The binder covered a largely helical surface of a HigA family addiction module antidote protein from Bifidobacterium, where nonpolar side chains lay beside glutamates and short loops. All structures and binding effects here were computational predictions, with no experimental measurement behind them.

Target: MFDSSTTTDETTSVVSDNTKSMSPAHDSPASANETAGVAMTDLLSTPGEILEEEFLSPLGISHYRLAKSIGVSQSAISDIIHGRRAITARMSLLLGMALGTGPHFWMNLQSTYDLKKAEAEGIPTIEPLIRKNA

Starting design, a 77-residue minibinder: PSEREKKIEEVKKILEELAKKADPLTRRGLKRAIKALPNPQDLEIALTLLDWLEAASKSEKDKEEIKKAKKIIREMQ

The predicted pose of the binder on its target:
């Protein structure tokens, strides 16, 4: 029961949804083309890129020194920097303490990047189950 | 210049003024936000950086300037 344009504080009941596993559109054999598009690189900043270019390199902090400081492997840091590994909540807490950015910053960057990347790869438009009103 | 370019320049001016008196880490964050402005796909990254810098700021005047910059960025989206 929702009113459009009416300012009401009514809460929506919990909605359960049967979700099918959806694969991205990989039905075409030619969709495996790995075209090196400069535009994709220019469109998205990765959290690892920001970590390296804005924090570690300018402050003279090596990957080894950072890894040692927060108690992770150097390969974990390298994987994040090169975009092979996502920043987890645990890593966001550790990086936040080490770099003084607070607990949320790195995870927020990762979350924003993940959403923009998913949008760029294509997401279908769906009809909302919770409507403001029609 | 286009309306988009005018808004980029307006945001850049705000952030550059903040950067003049900022500590090195804050200055890097502000410059990264400026670097993101020309690319529409990076505007949410810029907002994320500015959210962090606003929360970290000790100055209500600086917080207001960051809020002003964020409002303009949202209008660019």
């Amino acid at each position: 029961m929702f009113d459009s344009s009416t300012t009401t504080d009514e809460t929506t009941s919990v909605v359960s949804d049967n979700t099918k596993s959806m694969s991205p559109a990989h039905d075409s054999p030619a969709s495996a083309n790995e075209t090196a598009g400069v535009a994709m690189t220019d469109l998205l900043s990765t959290p690892g890129e920001i970590l390296e270019e804005e924090f570690l390199s300018p402050l003279g902090i090596s990957h080894y020194r950072l890894a040692k400081s927060i108690g992770v492997s150097q390969s974990a840091i390298s994987d994040i920097i090169h975009g092979r590994r996502a920043i987890t909540a645990r890593m966001s807490l550790l990086l936040g303490m080490a770099l003084g950015t607070g607990p949320h910053f790195w995870m927020n960057l990762q979350s924003t990047y993940d959403l923009k990347k998913a949008e760029a790869e294509g997401i279908p438009t769906i009809e909302p189950l919770i409507r403001k009103n029609a | 210049p286009s309306e988009r370019e005018k808004k980029i320049e307006e945001v850049k001016k705000i952030l550059e003024e903040l950067a003049k008196k900022a500590d090195p880490l804050t200055r890097r964050g502000l410059k990264r936000a400026i670097k993101a402005l020309p690319n529409p796909q990076d505007l949410e990254i810029a907002l994320t950086l500015l959210d962090w810098l606003e929360a970290a700021s000790k100055s209500e005047k600086d917080k207001e300037e960051i809020k002003k910059a964020k409002k303009i960025i949202r209008e660019m989206q």

Binder helix 2 faced target Glu54, Phe55 and Pro58, while helix 3 ran past target Ser45, Phe105, Leu109 and Thr112. The starting design was the first lead, and every substitution was made in the binder.

## Variant 1

Modelling placed arginine 28 to tyrosine with isoleucine 45 to leucine far below the current lead. Arg28, on helix 2, had formed a salt bridge with target Glu54, hydrogen-bonded to the Glu53 backbone and rested against Pro58. Ile45, on helix 3, had touched target Leu109 and Thr112. No reliable complex emerged, and either substitution could have been responsible.

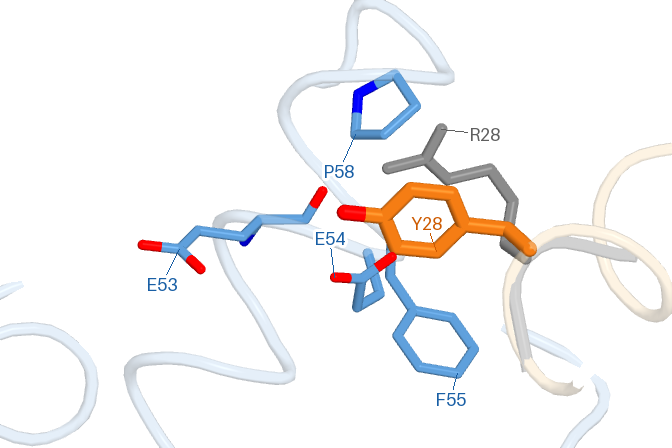
Arginine 28 to tyrosine, overlaid on the earlier pose, with old side chain gray, new orange, and target Glu53, Glu54, Phe55 and Pro58 blue. Here and below, any dashes link polar atoms that lie close in one sampled model; a bond that most other predictions lack is treated as absent in the text.

## Variant 2

Changing arginine 28 to tyrosine and glutamate 44 to aspartate severely impaired predicted binding. Glu44, on helix 3, had only grazed target Thr112 and Lys116. The binder again found no dependable placement, and suspicion fell on the shared tyrosine, which lacked arginine's positive charge.

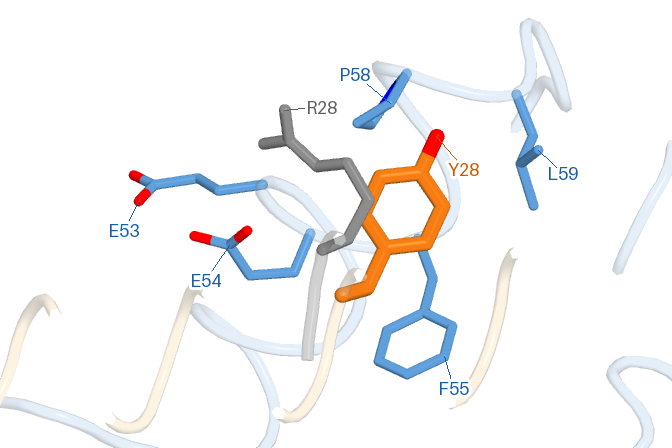
Arginine 28 to tyrosine near target Glu53, Glu54 and Pro58.

## Variant 3

Aspartate 42 to glutamate with glutamate 60 to lysine was a predicted improvement, and became the current lead. On helix 3, Asp42 had hydrogen-bonded to target Ser45 and its backbone. The longer Glu42 kept the backbone bond and leaned against target Leu44, while binder Ile45 exchanged target Thr112 for Ile50. Position 60, on helix 4, made no lasting contact, so glutamate's reach was the likelier cause, though it was not tested alone.

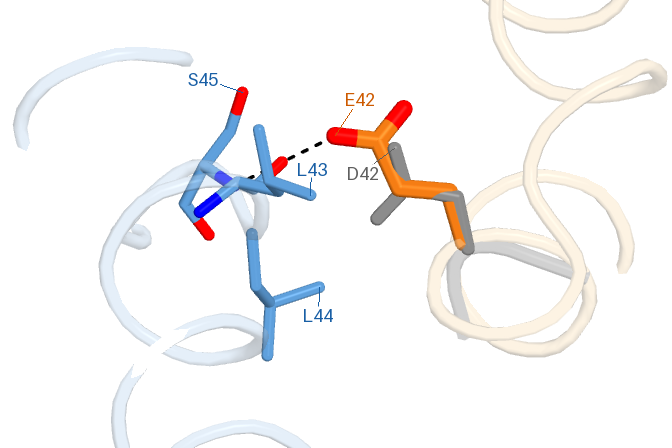
Aspartate 42 to glutamate by target Leu44 and Ser45, with the old binder overlaid on the new pose.

## Variant 4

Glutamate 42 to lysine made the modelled binder far less sticky, leaving no credible complex. Lysine reversed the charge and could not accept a hydrogen bond, which probably cost the link to the target's Ser45 backbone.

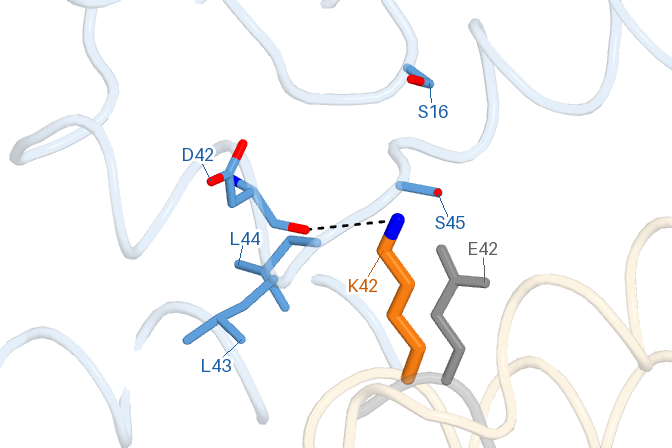
Glutamate 42 to lysine near target Leu43, Leu44 and Ser45.

## Variant 5

With arginine 4 to tyrosine and arginine 28 to tyrosine, the binder was predicted to hold the target much less firmly. Arg4, on helix 1, had made no persistent contact. Once more a Tyr28 design had no reliable pose, pointing to the lost salt bridge with target Glu54.

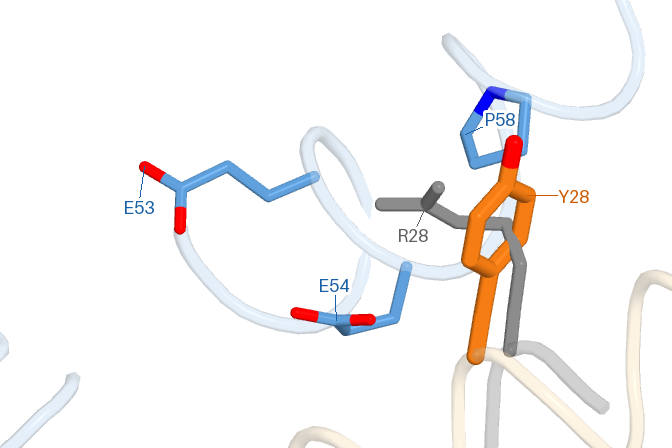
Arginine 28 to tyrosine beside target Glu53, Glu54 and Pro58.

## Variant 6

Computation placed glutamate 5 to threonine about level with the current lead, and it was not kept. Neither side chain engaged the target steadily from helix 1. Binder Ile45 lost its contact with target Ile50, at no evident cost.

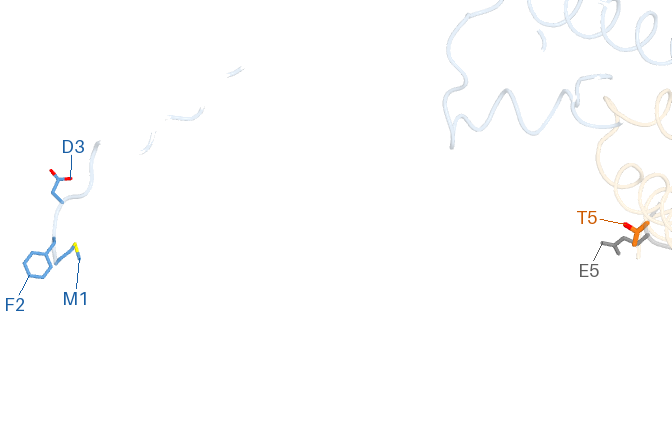
Glutamate 5 to threonine, with target Met1, Phe2 and Asp3.

## Variant 7

Changing leucine 49 to lysine sharply impaired predicted binding. From helix 3, Leu49 had rested on target Phe105, whereas the lysine design had no trustworthy placement. Burying a charge against that nonpolar surface was probably too costly.

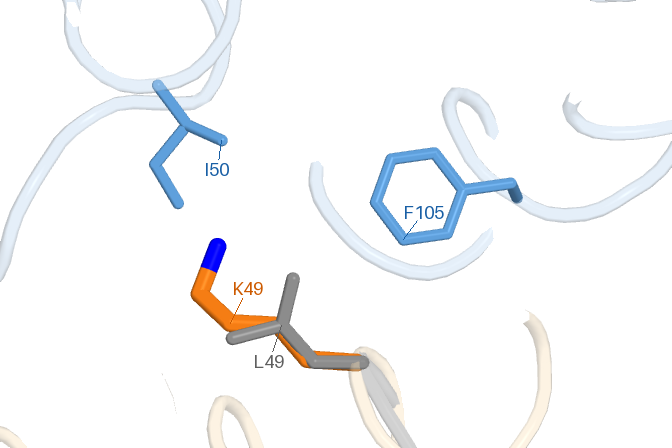
Leucine 49 to lysine, overlaid on the earlier pose, near target Ile50 and Phe105.

## Variant 8

Leucine 25 to tyrosine with glutamine 41 to alanine was a large predicted improvement, and both were carried forward. On helix 2, Leu25 had touched target Phe55. Tyr25 kept that contact, reached Leu59 and hydrogen-bonded to the Leu99 backbone, as suited a ring tipped with a hydroxyl. Binder Arg32 also gained a salt bridge with target Glu54. Position 41 only brushed the target before and after, making tyrosine the more plausible contributor.

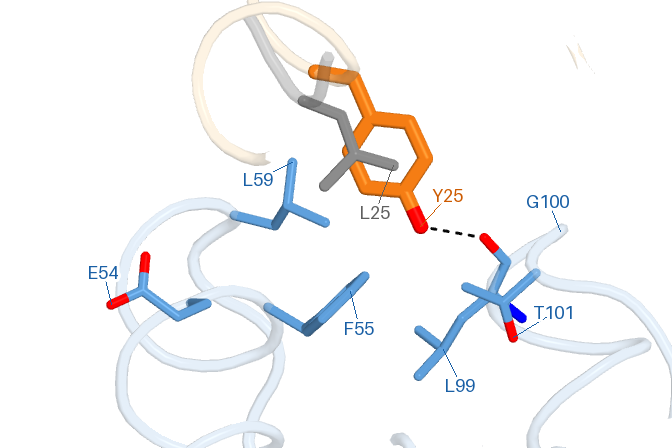
Leucine 25 to tyrosine among target Phe55, Leu59 and Leu99.

## Variant 9

Tyrosine 25 to tryptophan with asparagine 39 to leucine left the binder far less sticky in the prediction, with no convincing pose. Tryptophan was bulkier and lacked the hydroxyl suited to the target's Leu99 backbone. Leucine's side chain could not hydrogen-bond, whereas Asn39, in a binder loop, had bonded to the target's Leu43 backbone. Either change might have been enough.

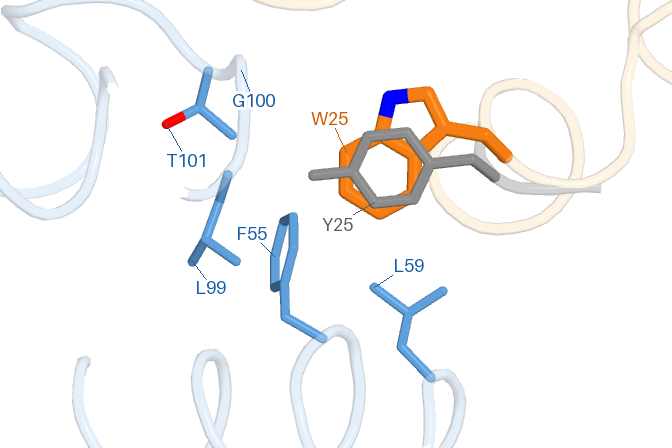
Tyrosine 25 to tryptophan, overlaid on the earlier pose, near target Phe55, Leu59 and Leu99.

## Variant 10

With alanine 41 to isoleucine and tryptophan 52 to histidine, the modelled binder held the target much less firmly. Trp52, on helix 3, had lain against target Phe55, Thr101 and Phe105 and bonded to the Gly100 backbone. His52 kept only Phe55 and bonded to the Glu54 backbone instead. The pose shifted, and binder Tyr25 lost target Phe55 and Leu99. Since Ile41 merely skimmed target Thr112, the smaller, more polar ring was the likelier cause.

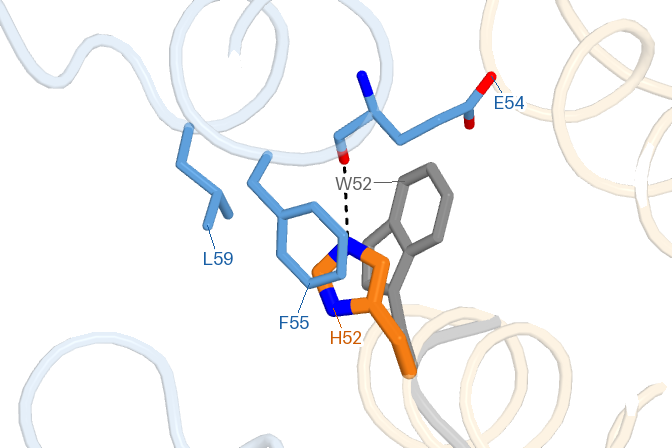
Tryptophan 52 to histidine near target Glu54, Phe55 and Leu59, with the old binder overlaid on the new pose.

## Variant 11

Modelling placed leucine 49 to phenylalanine above the current lead, which it replaced. Leucine had reached only target Phe105, but phenylalanine also met Ile50 and Phe55. The broader nonpolar ring apparently filled the space between them better.

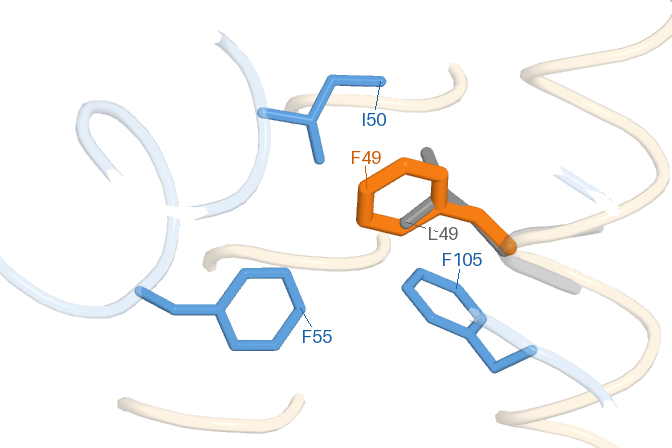
Leucine 49 to phenylalanine among target Ile50, Phe55 and Phe105.

## Variant 12

Changing arginine 32 to lysine greatly impaired predicted binding, and no reliable complex formed. From helix 2, Arg32 had hydrogen-bonded to target Ser45 while lying against Glu54 and pairing with its charge. Lysine was also positive, so arginine's reach and forked hydrogen-bonding tip probably mattered.

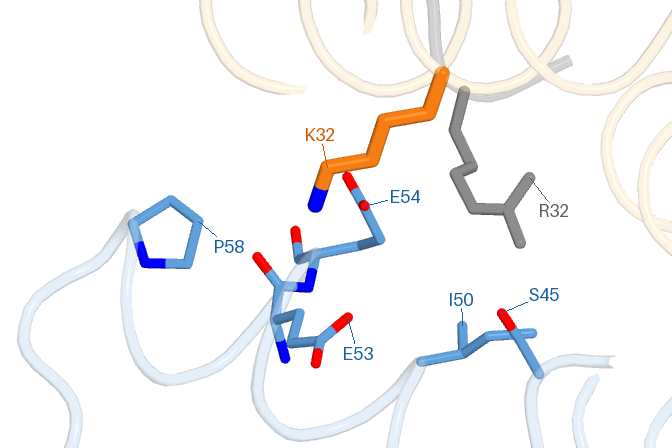
Arginine 32 to lysine, overlaid on the earlier pose, near target Ser45 and Glu54.

## Variant 13

Glutamate 42 to threonine with phenylalanine 49 to tryptophan was a large predicted setback. The short Thr42 still touched target Leu44 but lost glutamate's hydrogen bonds to Ser45. Trp49 kept phenylalanine's partners and added target Glu54. The binder shifted, gaining contacts elsewhere but losing its bonds to the target's Leu43 and Leu99 backbones. This pairing could not separate the two effects.

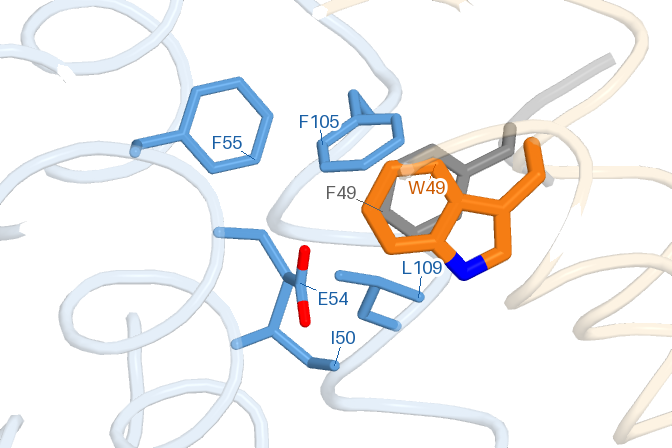
Phenylalanine 49 to tryptophan among target Ile50, Glu54, Phe55 and Phe105.

## Variant 14

Arginine 28 to glycine rendered the modelled binder far less sticky, with no dependable pose. Removing the side chain eliminated its contacts with target Glu54 and Pro58, and glycine may also have loosened helix 2.

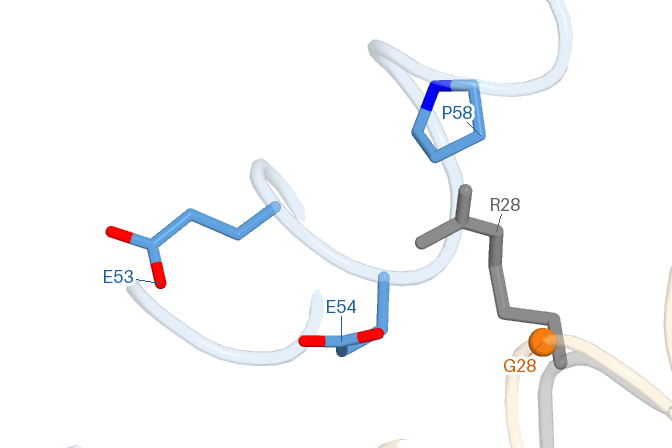
Arginine 28 to glycine, overlaid on the earlier pose, near target Glu53, Glu54 and Pro58.

## Variant 15

With arginine 28 to glutamate, the binder was expected to hold the target much less firmly. Glu28 made no lasting contact, presumably because target Glu53 and Glu54 repelled it. Like tyrosine and glycine, it could not replace the salt bridge.

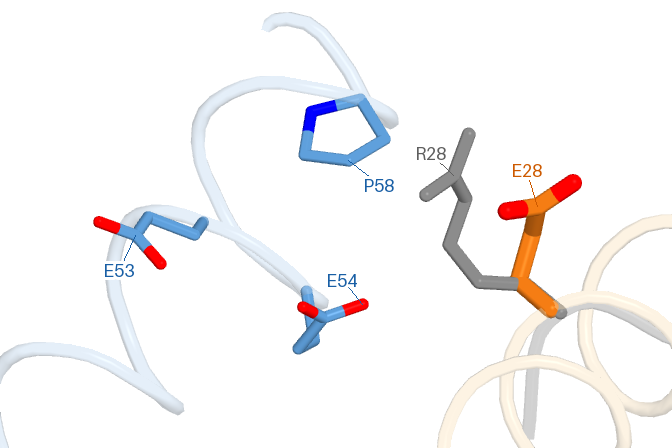
Arginine 28 to glutamate near target Glu53, Glu54 and Pro58.

## Variant 16

Computation placed alanine 41 to glutamine roughly level with the current lead, so alanine stayed. The pose shifted, but both side chains only grazed target Leu44 and Lys116, with glutamine also brushing Met40. This reversal suggested that Tyr25 had supplied the gain in variant 8.

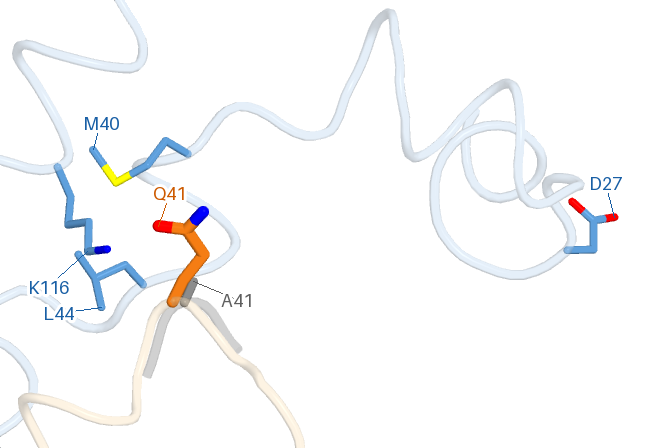
Alanine 41 to glutamine near target Met40, Leu44 and Lys116.

## Variant 17

Changing phenylalanine 49 to tryptophan, this time alone, severely impaired predicted binding. Trp49 kept target Phe55 and Phe105 but exchanged Ile50 for Glu54. In both designs that carried it, the larger ring extended to this charged residue, suggesting that it overfilled the nonpolar site.

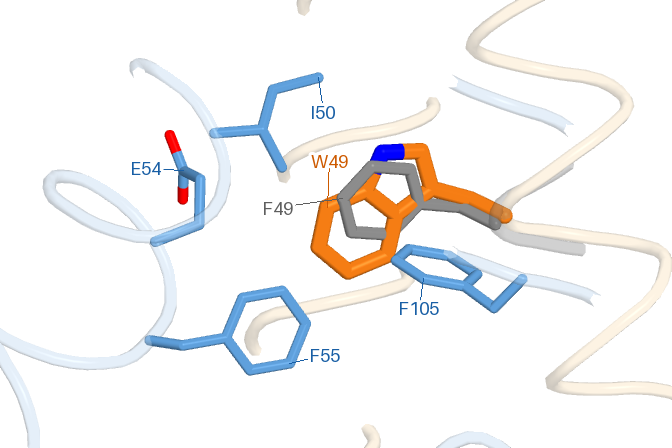
Phenylalanine 49 to tryptophan beside target Ile50, Glu54, Phe55 and Phe105.

## The final lead

Variant 11 was the best design, with a confidently modelled interface and predicted binding far better than at the start. It carried Tyr25, Ala41, Glu42, Phe49 and Lys60.

Final design: PSEREKKIEEVKKILEELAKKADPYTRRGLKRAIKALPNPAELEIALTFLDWLEAASKSKKDKEEIKKAKKIIREMQ

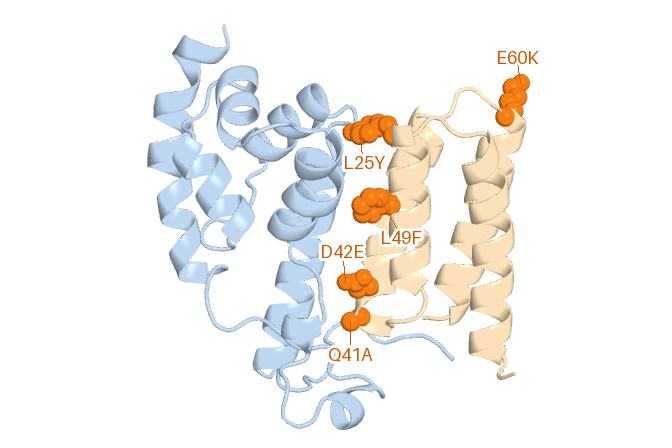
The final complex, with the target pale blue, the binder pale orange and side chains that differ from the start as orange spheres.

The predictions favored a nonpolar center of well-fitted rings. Binder Phe49 spanned target Ile50, Phe55 and Phe105, Trp52 lay against the same two phenylalanines, and Tyr25 joined Phe55 and Leu59 with a bond to the Leu99 backbone. Binder Ile45 and Thr48 extended the contact to target Leu109.

Around that center, they favored arginines at binder positions 28 and 32 facing target Glu54, and a glutamate at 42 reaching target Ser45. Binder positions 5 and 41 tolerated the single changes tried. The predictions disfavored replacing either arginine, lysine at 42, and lysine or tryptophan at 49. Tryptophan at 25, leucine at 39, threonine at 42 and histidine at 52 also looked risky, although each was tried only alongside another substitution.